A binder at this site had to satisfy mixed chemistry on a surface built mostly from strands: greasy side chains lay among polar ones, with acidic residues in some places and basic ones in others. Covering the former without burying unpartnered charges was the problem. The target was a putative sensory transduction regulator from Thermus, possibly a single domain of it, and the binder was a nanobody.

Target sequence: MTETWIQPLTREHVREILEGLDLKVLTDPDGDPMVILADERVKALAFAAFAVSPGQVLSYIAQVQGAPDWPEEEALRRVNAWNAERRWPRAFLRKGRIHLDYHWDLEEGIHPALLRSLLFNALAGTVHFLLWLEGLEA

Starting nanobody: QVQLQESGGGLVQAGGSLRLSCAASGSNISKLIVGWYRQAPGKQREFVAISFKDFTGYAGSVKGRFTISRDNAKNTVYLQMNSLEPEDTAVYYCNVFRKYDDYWGQGTQVTVSA

The two are predicted to dock like this:
């Protein structure tokens, strides 16, 4: 196996790593790799996509579906609490919907092992968020 | 830019059925993540069902009673609602989302009488 520096990053690099994590990798409406994150213990799920911009920014963007029906002020307090206590992913409310995201400037390239860690941590953090949101984990 | 138009709402007795339609224009629904949401008076808008390719998901309160489906040739998504209860009374909205953006229709009223 060759562990060569990745520059420039492509969607195919991301897709290959996700497939190596034994995930069912879909293609979102923009052509980007996407994973549906669900757990039997929670009602909510997330549609999580990875995009590579022309400027070599890797963007993780997830949208939460089926979150509890909180008033806007309660939802804001919860996403703020998450962000105050966790390093990633970032959570926020946009037009009444909870989103998670995280972005990396990879203009200078990335080692494949680090890329794998970034992708895994974003996805694992999102599953943690779903469980935390419904009170199943701290 | 995608535009969405719901139809098929109305008044129905408890135990009855309705089929809602969401006609899309400006984009091909075969590539879109399409959902149904509802909002009852004085309540927050809540998730009902979602469809993307072969994936479907439902809120627990409607699972087994509601079915989301697609007709790609008509660029339309449907919500078949069976065994309706008064608690299903709401304005029903279809929605398409991608990354940070949501696109909503105007909604269609469903009223379920006891």
């Amino acid at each position: 196996m060759t562990e060569t520096w990745i520059q420039p990053l492509t969607r195919e690099h991301v897709r290959e790593i996700l497939e190596g994590l034994d995930l069912k990798v879909l293609t979102d409406p923009d052509g980007d790799p996407m994973v549906i994150l669900a757990d039997e213990r929670v009602k909510a799920l997330a549609f999580a996509a990875f995009a590579v911009s022309p400027g070599q920014v890797l963007s993780y963007i997830a949208q939460v579906q089926g979150a509890p029906d909180w008033p806007e002020e309660e939802a804001l307090r919860r996403v703020n609490a998450w962000n105050a206590e966790r390093r990633w992913p970032r959570a926020f409310l946009r037009k009444g919907r909870i989103h998670l995201d995280y972005h990396w400037d990879l203009e200078e390239g990335i080692h494949p092992a680090l890329l794998r860690s970034l992708l895994f941590n974003a996805l694992a953090g999102t599953v943690h968020f779903l469980l935390w949101l419904e009170g199943l984990e701290a | 830019q995608v535009q969405l138009q719901e139809s098929g709402g109305g008044l129905v007795q408890a135990g009855g059925s309705l089929r809602l339609s969401c006609a899309a224009s400006g984009s091909n629904i075969s590539k879109l993540i399409v959902g149904w949401y509802r909002q009852a008076p004085g309540k927050q808008r809540e998730f009902v069902a979602i469809s993307f390719k072969d994936f479907t998901g439902y809120a627990g309160s409607v699972k087994g009673r509601f079915t989301i489906s697609r007709d790609n040739a008509k660029n339309t998504v449907y919500l078949q609602m069976n065994s309706l209860e008064p608690e299903d009374t709401a304005v029903y909205y279809c929605n398409v989302f991608r990354k940070y953006d949501d696109y909503w229709g105007q909604g269609t009223q469903v009223t379920v009488s006891a």

Numbering is sequential along each chain, without an antibody scheme. All structures and outcomes here were predicted by computation, and none was checked by experiment.

## Candidate 1: positions 99 and 100

K99->N and Y100->M, in CDR3, ranked far lower than the starting design. K99 had formed salt bridges with target D28, D30 and D32, while Y100 had lain against target I61 and F92 and hydrogen-bonded to target D101 and H103. No reliable pose emerged. Losing the charge, the ring or both could have been responsible.

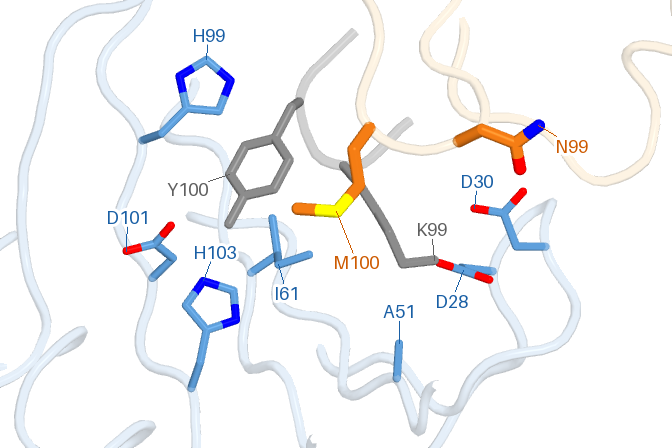
K99->N and Y100->M overlaid on the earlier pose near target D28, D30, I61 and H103, with old side chains gray, new ones orange and target residues blue. These views use one predicted model apiece and draw its polar contacts as dashes; a bond that most other predictions lack is treated as absent in the text.

## Candidate 2: positions 101 and 102

With D101->N and D102->W, the modelled interface deteriorated sharply. These CDR3 aspartates had paired with target R94 and R97, respectively. Neither replacement carried a charge, and the binder could no longer be placed with confidence, though the two effects could not be separated.

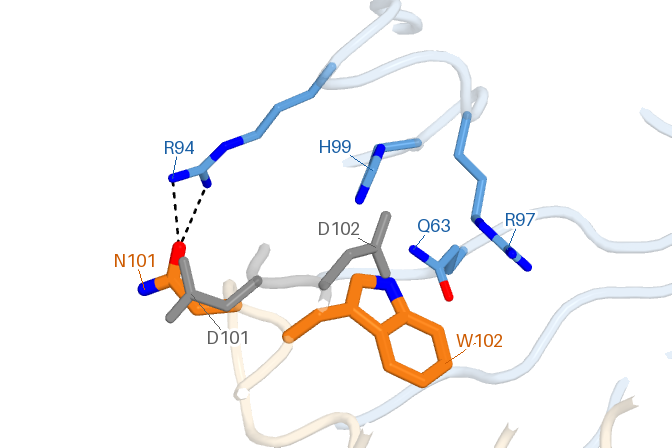
D101->N and D102->W beside target R94 and R97.

## Candidate 3: position 57

G57->S in CDR2 scored above the starting design and became the working design. Glycine had made no consistent contact, and serine only grazed target L45. Meanwhile, binder L32 replaced I33 against target P29. Such small changes did not clearly explain the gain.

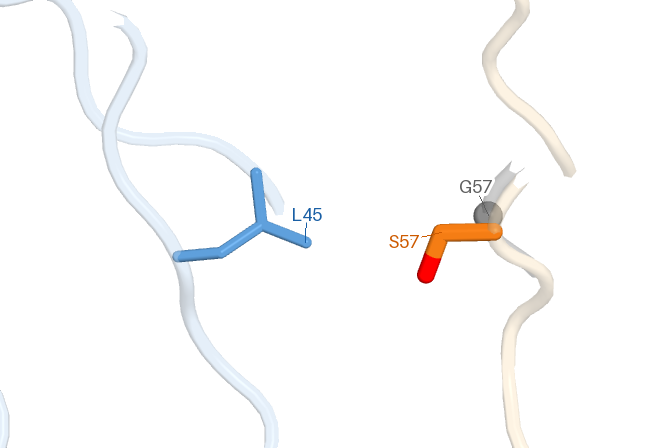
G57->S beside target L45.

## Candidate 4: position 32

Predicted affinity fell steeply with L32->R in CDR1. Arginine rested on target P29 as leucine had, and binder R98 added packing against target D30. The contacts offered no clear reason for the drop.

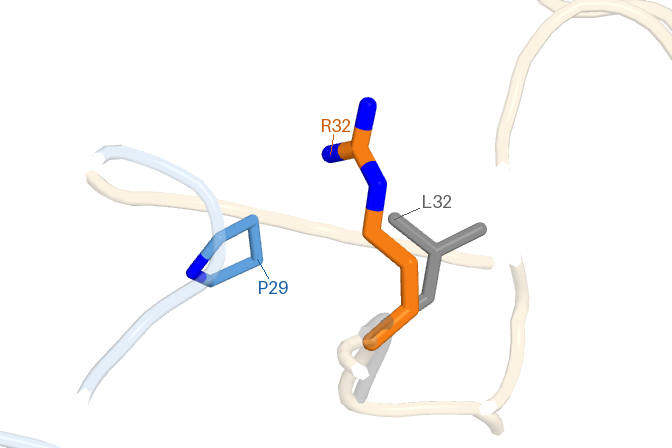
L32->R beside target P29.

## Candidate 5: positions 28 and 98

N28->P and R98->N ranked higher, and both were carried forward. Position 28, in CDR1, had no stable contact before or after. In CDR3, R98 gave up its salt bridge to target D30, while N98 hydrogen-bonded to target D28 and D30 and packed against D28 and P29. Binder K99 and D101 gained backbone hydrogen bonds to target H99 and Q63, respectively. The shorter side chain may have seated the loop more closely, although the proline could also have contributed.

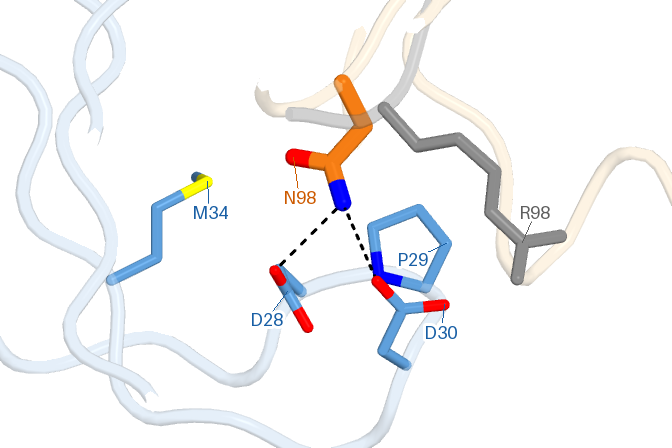
R98->N near target D28, P29 and D30.

## Candidate 6: positions 52, 57 and 102

The combination F52->L, S57->T and D102->Y scored far below the working design. L52 still touched target L26 and M34, but T57 lost serine's marginal contact with target L45. Y102 traded the salt bridge to target R97 for packing and hydrogen bonds to the backbone of target K95 and G96. Binder Y37 also lost its hydrogen bond to that arginine. Leaving it poorly partnered was one plausible cost.

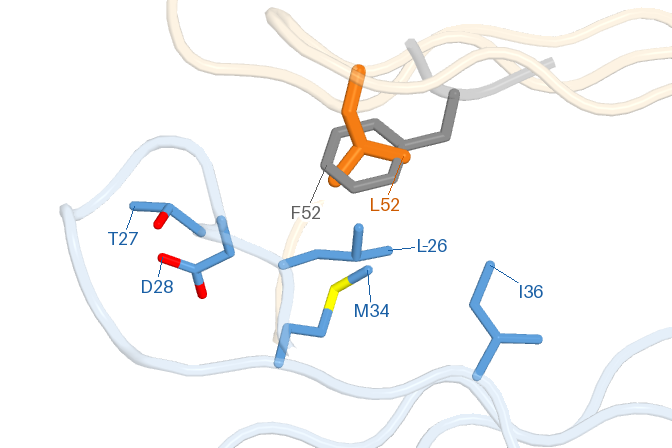
F52->L near target L26, M34 and I36.

## Candidate 7: positions 32, 33 and 102

The modelled interface improved with L32->R, I33->P and D102->E, which all entered the working design. R32 lay against target P29, which L32 had by then only brushed. P33 kept isoleucine's contacts with target M34 and F47 but left P29. The longer E102 preserved the salt bridge to target R97 and also reached Q65, and framework R45 paired with target D69. No substitution could take sole credit, but L32->R, costly in candidate 4, evidently depended on its surroundings.

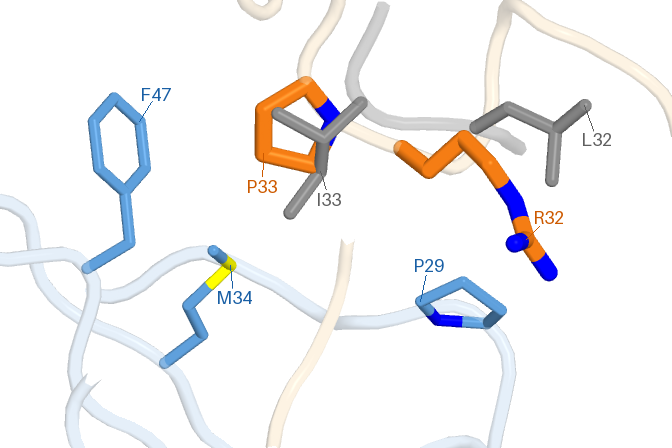
L32->R and I33->P near target P29, M34 and F47.

## Candidate 8: positions 55 and 97

F55->I and F97->I gave much lower predicted affinity. In CDR2, F55 had covered target I36 and L45, whereas I55 met K24 and L26. In CDR3, F97 had spanned target F47, Q63 and Q65, whereas I97 reached only F47. Isoleucine remained hydrophobic but apparently could not cover the same surface as a flat ring.

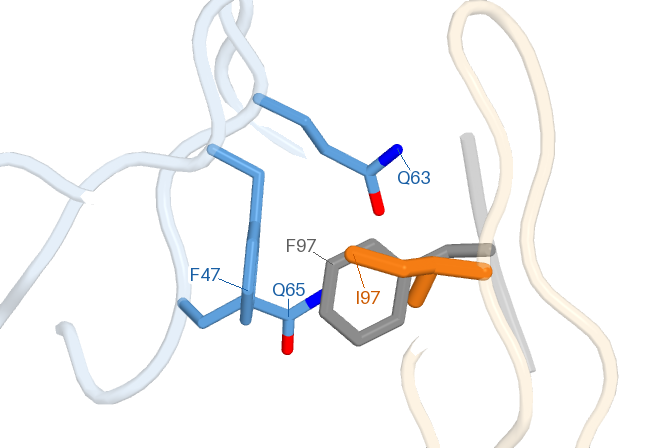
F97->I near target F47, Q63 and Q65.

## Candidate 9: position 97

On its own, F97->P ranked lower than the working design. Proline retained target F47 but lost Q63 and Q65, and neighbouring N98 shifted its hydrogen bond from target D28 to D30. This suggested that the ring's reach mattered, though proline may also have altered the backbone.

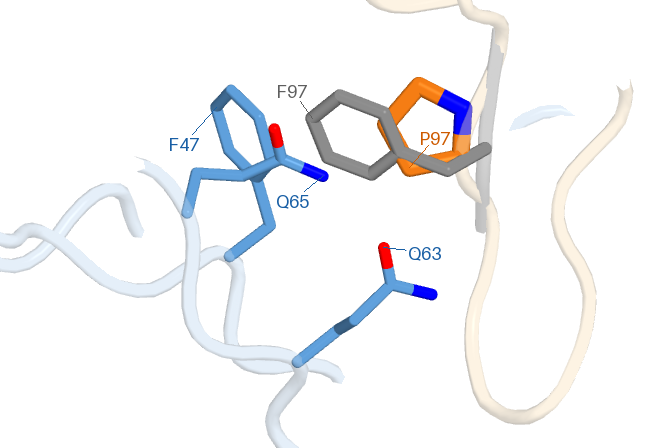
F97->P near target F47, Q63 and Q65.

## Candidate 10: position 53

K53->E in CDR2 left predicted affinity essentially unchanged and was not kept. Lysine had leaned on target L26, and glutamate hardly reached it. Neither formed a salt bridge, which probably explained why reversing the charge mattered so little.

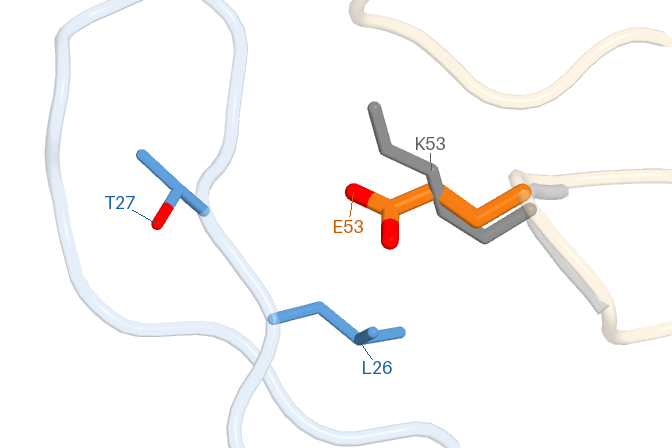
K53->E beside target L26 and T27.

## Candidate 11: position 101

D101->R scored level with the working design, which stayed in place. By this stage, binder D101 held target Q63 through a backbone hydrogen bond, which arginine preserved. Binder F55 gained contact with target F47, while framework bonds to target G66 and D69 disappeared, with no net cost.

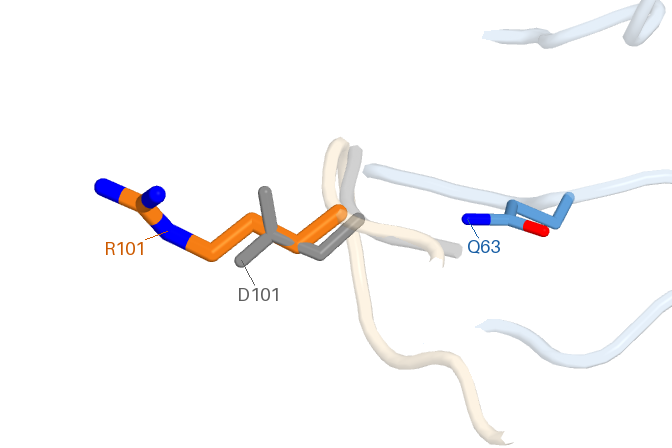
D101->R beside target Q63.

## Candidate 12: positions 98 and 101

N98->H and D101->F also ranked about the same and were not adopted. Histidine kept the packing against target D28 and P29, hydrogen-bonding to D30 instead of D28. F101 retained the backbone bond to target Q63, again suggesting that this position's side chain mattered little.

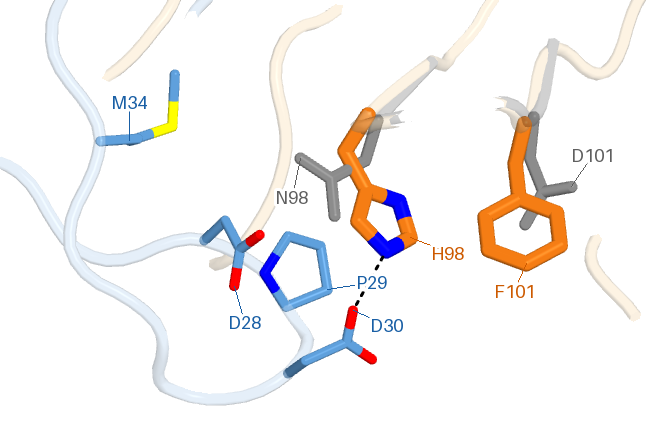
N98->H and D101->F, with target D28, P29, D30 and M34 drawn.

## Candidate 13: positions 32 and 99

Under R32->F and K99->G, the modelled interface deteriorated badly, leaving no trustworthy pose. R32 had touched target P29. K99 had paired with target D28, D30 and D32 and packed against A49 and I61. Glycine offered neither charge nor bulk, making it the likelier cause, although it was not tested alone.

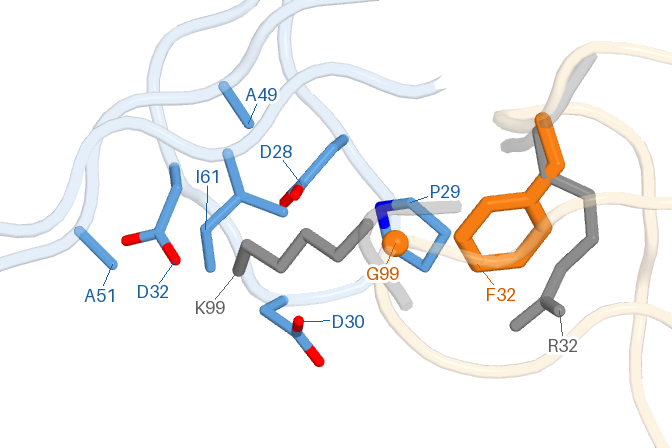
R32->F and K99->G overlaid on the earlier pose near target D28, P29, D30 and D32.

## Candidate 14: positions 50, 97 and 100

Together, I50->L, F97->Q and Y100->L scored well below the working design. L50, in CDR2, kept target F47 but lost Q65. Q97 hydrogen-bonded to target Q65 but abandoned F47. L100 preserved tyrosine's packing but, lacking a hydroxyl, lost the hydrogen bonds to target D101 and H103. Each replacement supplied only part of the original chemistry.

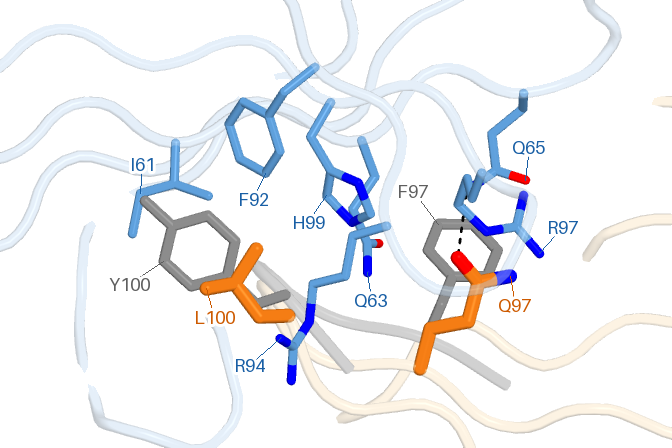
F97->Q and Y100->L near target I61, Q63, Q65 and F92.

## Candidate 15: positions 98 and 100

Predicted affinity decreased greatly with N98->I and Y100->N. I98 still packed against target D28 and P29 but could not hydrogen-bond through its side chain. N100 kept only the backbone bond to target R94, losing tyrosine's packing and polar contacts. The missing ring seemed the larger loss, though neither substitution was isolated.

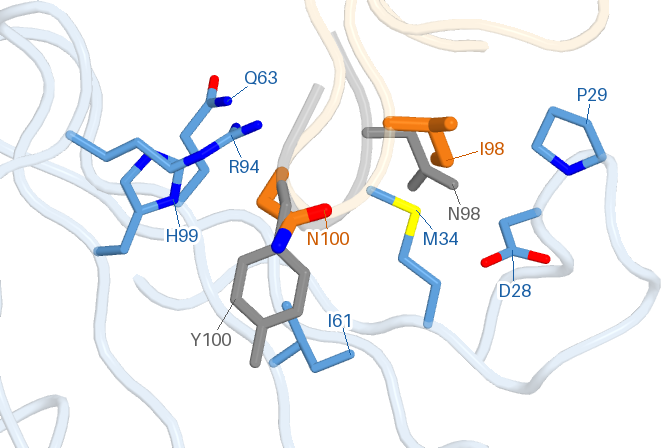
N98->I and Y100->N near target D28, P29, I61 and R94.

## Candidate 16: positions 33, 95 and 97

P33->H, N95->Y and F97->S ranked far lower, without a dependable pose. P33 and F97 had both covered target F47, while N95, in CDR3, had only skimmed target Q65 and R97. Polar replacements over the target's ring may have weakened packing, and tyrosine may have crowded its neighbours.

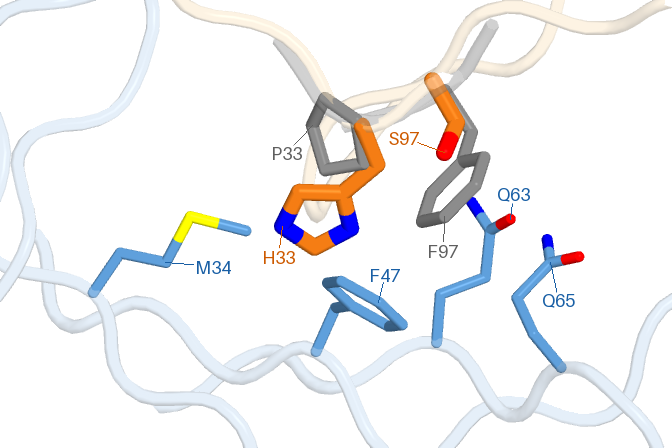
P33->H and F97->S overlaid on the earlier pose near target M34, F47, Q63 and Q65.

## What the target favored

Candidate 7 was the best design overall, ranking far above the start with a confidently predicted interface. It carried N28->P, L32->R, I33->P, G57->S, R98->N and D102->E.

Final nanobody: QVQLQESGGGLVQAGGSLRLSCAASGSPISKRPVGWYRQAPGKQREFVAISFKDFTSYAGSVKGRFTISRDNAKNTVYLQMNSLEPEDTAVYYCNVFNKYDEYWGQGTQVTVSA

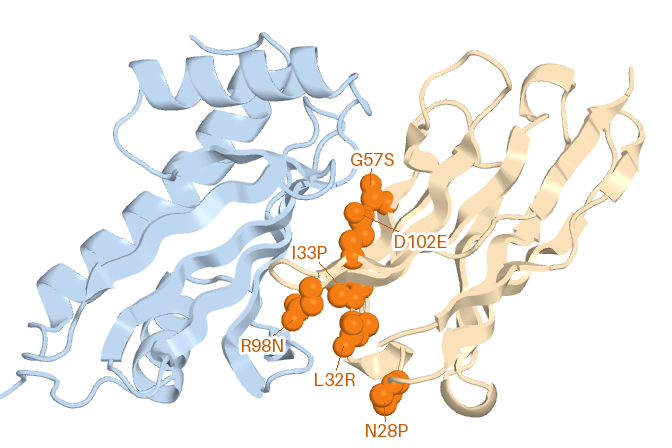
The final complex, with the target pale blue, the binder pale orange and side chains differing from the start as orange spheres.

The predictions favored a CDR3 with lysine at 99 facing the target's D28, D30 and D32, and tyrosine at 100 combining hydrophobic packing with hydrogen bonds to target D101 and H103. They also favored phenylalanine at 97 across target F47, Q63 and Q65, a polar residue at 98, and an acid at 102 facing target R97. Around this core, binder P33, I50, F52 and F55 covered the target's hydrophobic strand surface.

Binder positions 53 and 101 tolerated charge reversal, while position 32 depended on context. The changes to avoid were shrinking the aromatic side chains, removing the charge at 99 or 102, and breaking up the cover over target F47. Most of that evidence came from combined substitutions, with only F97 tested singly among these core positions.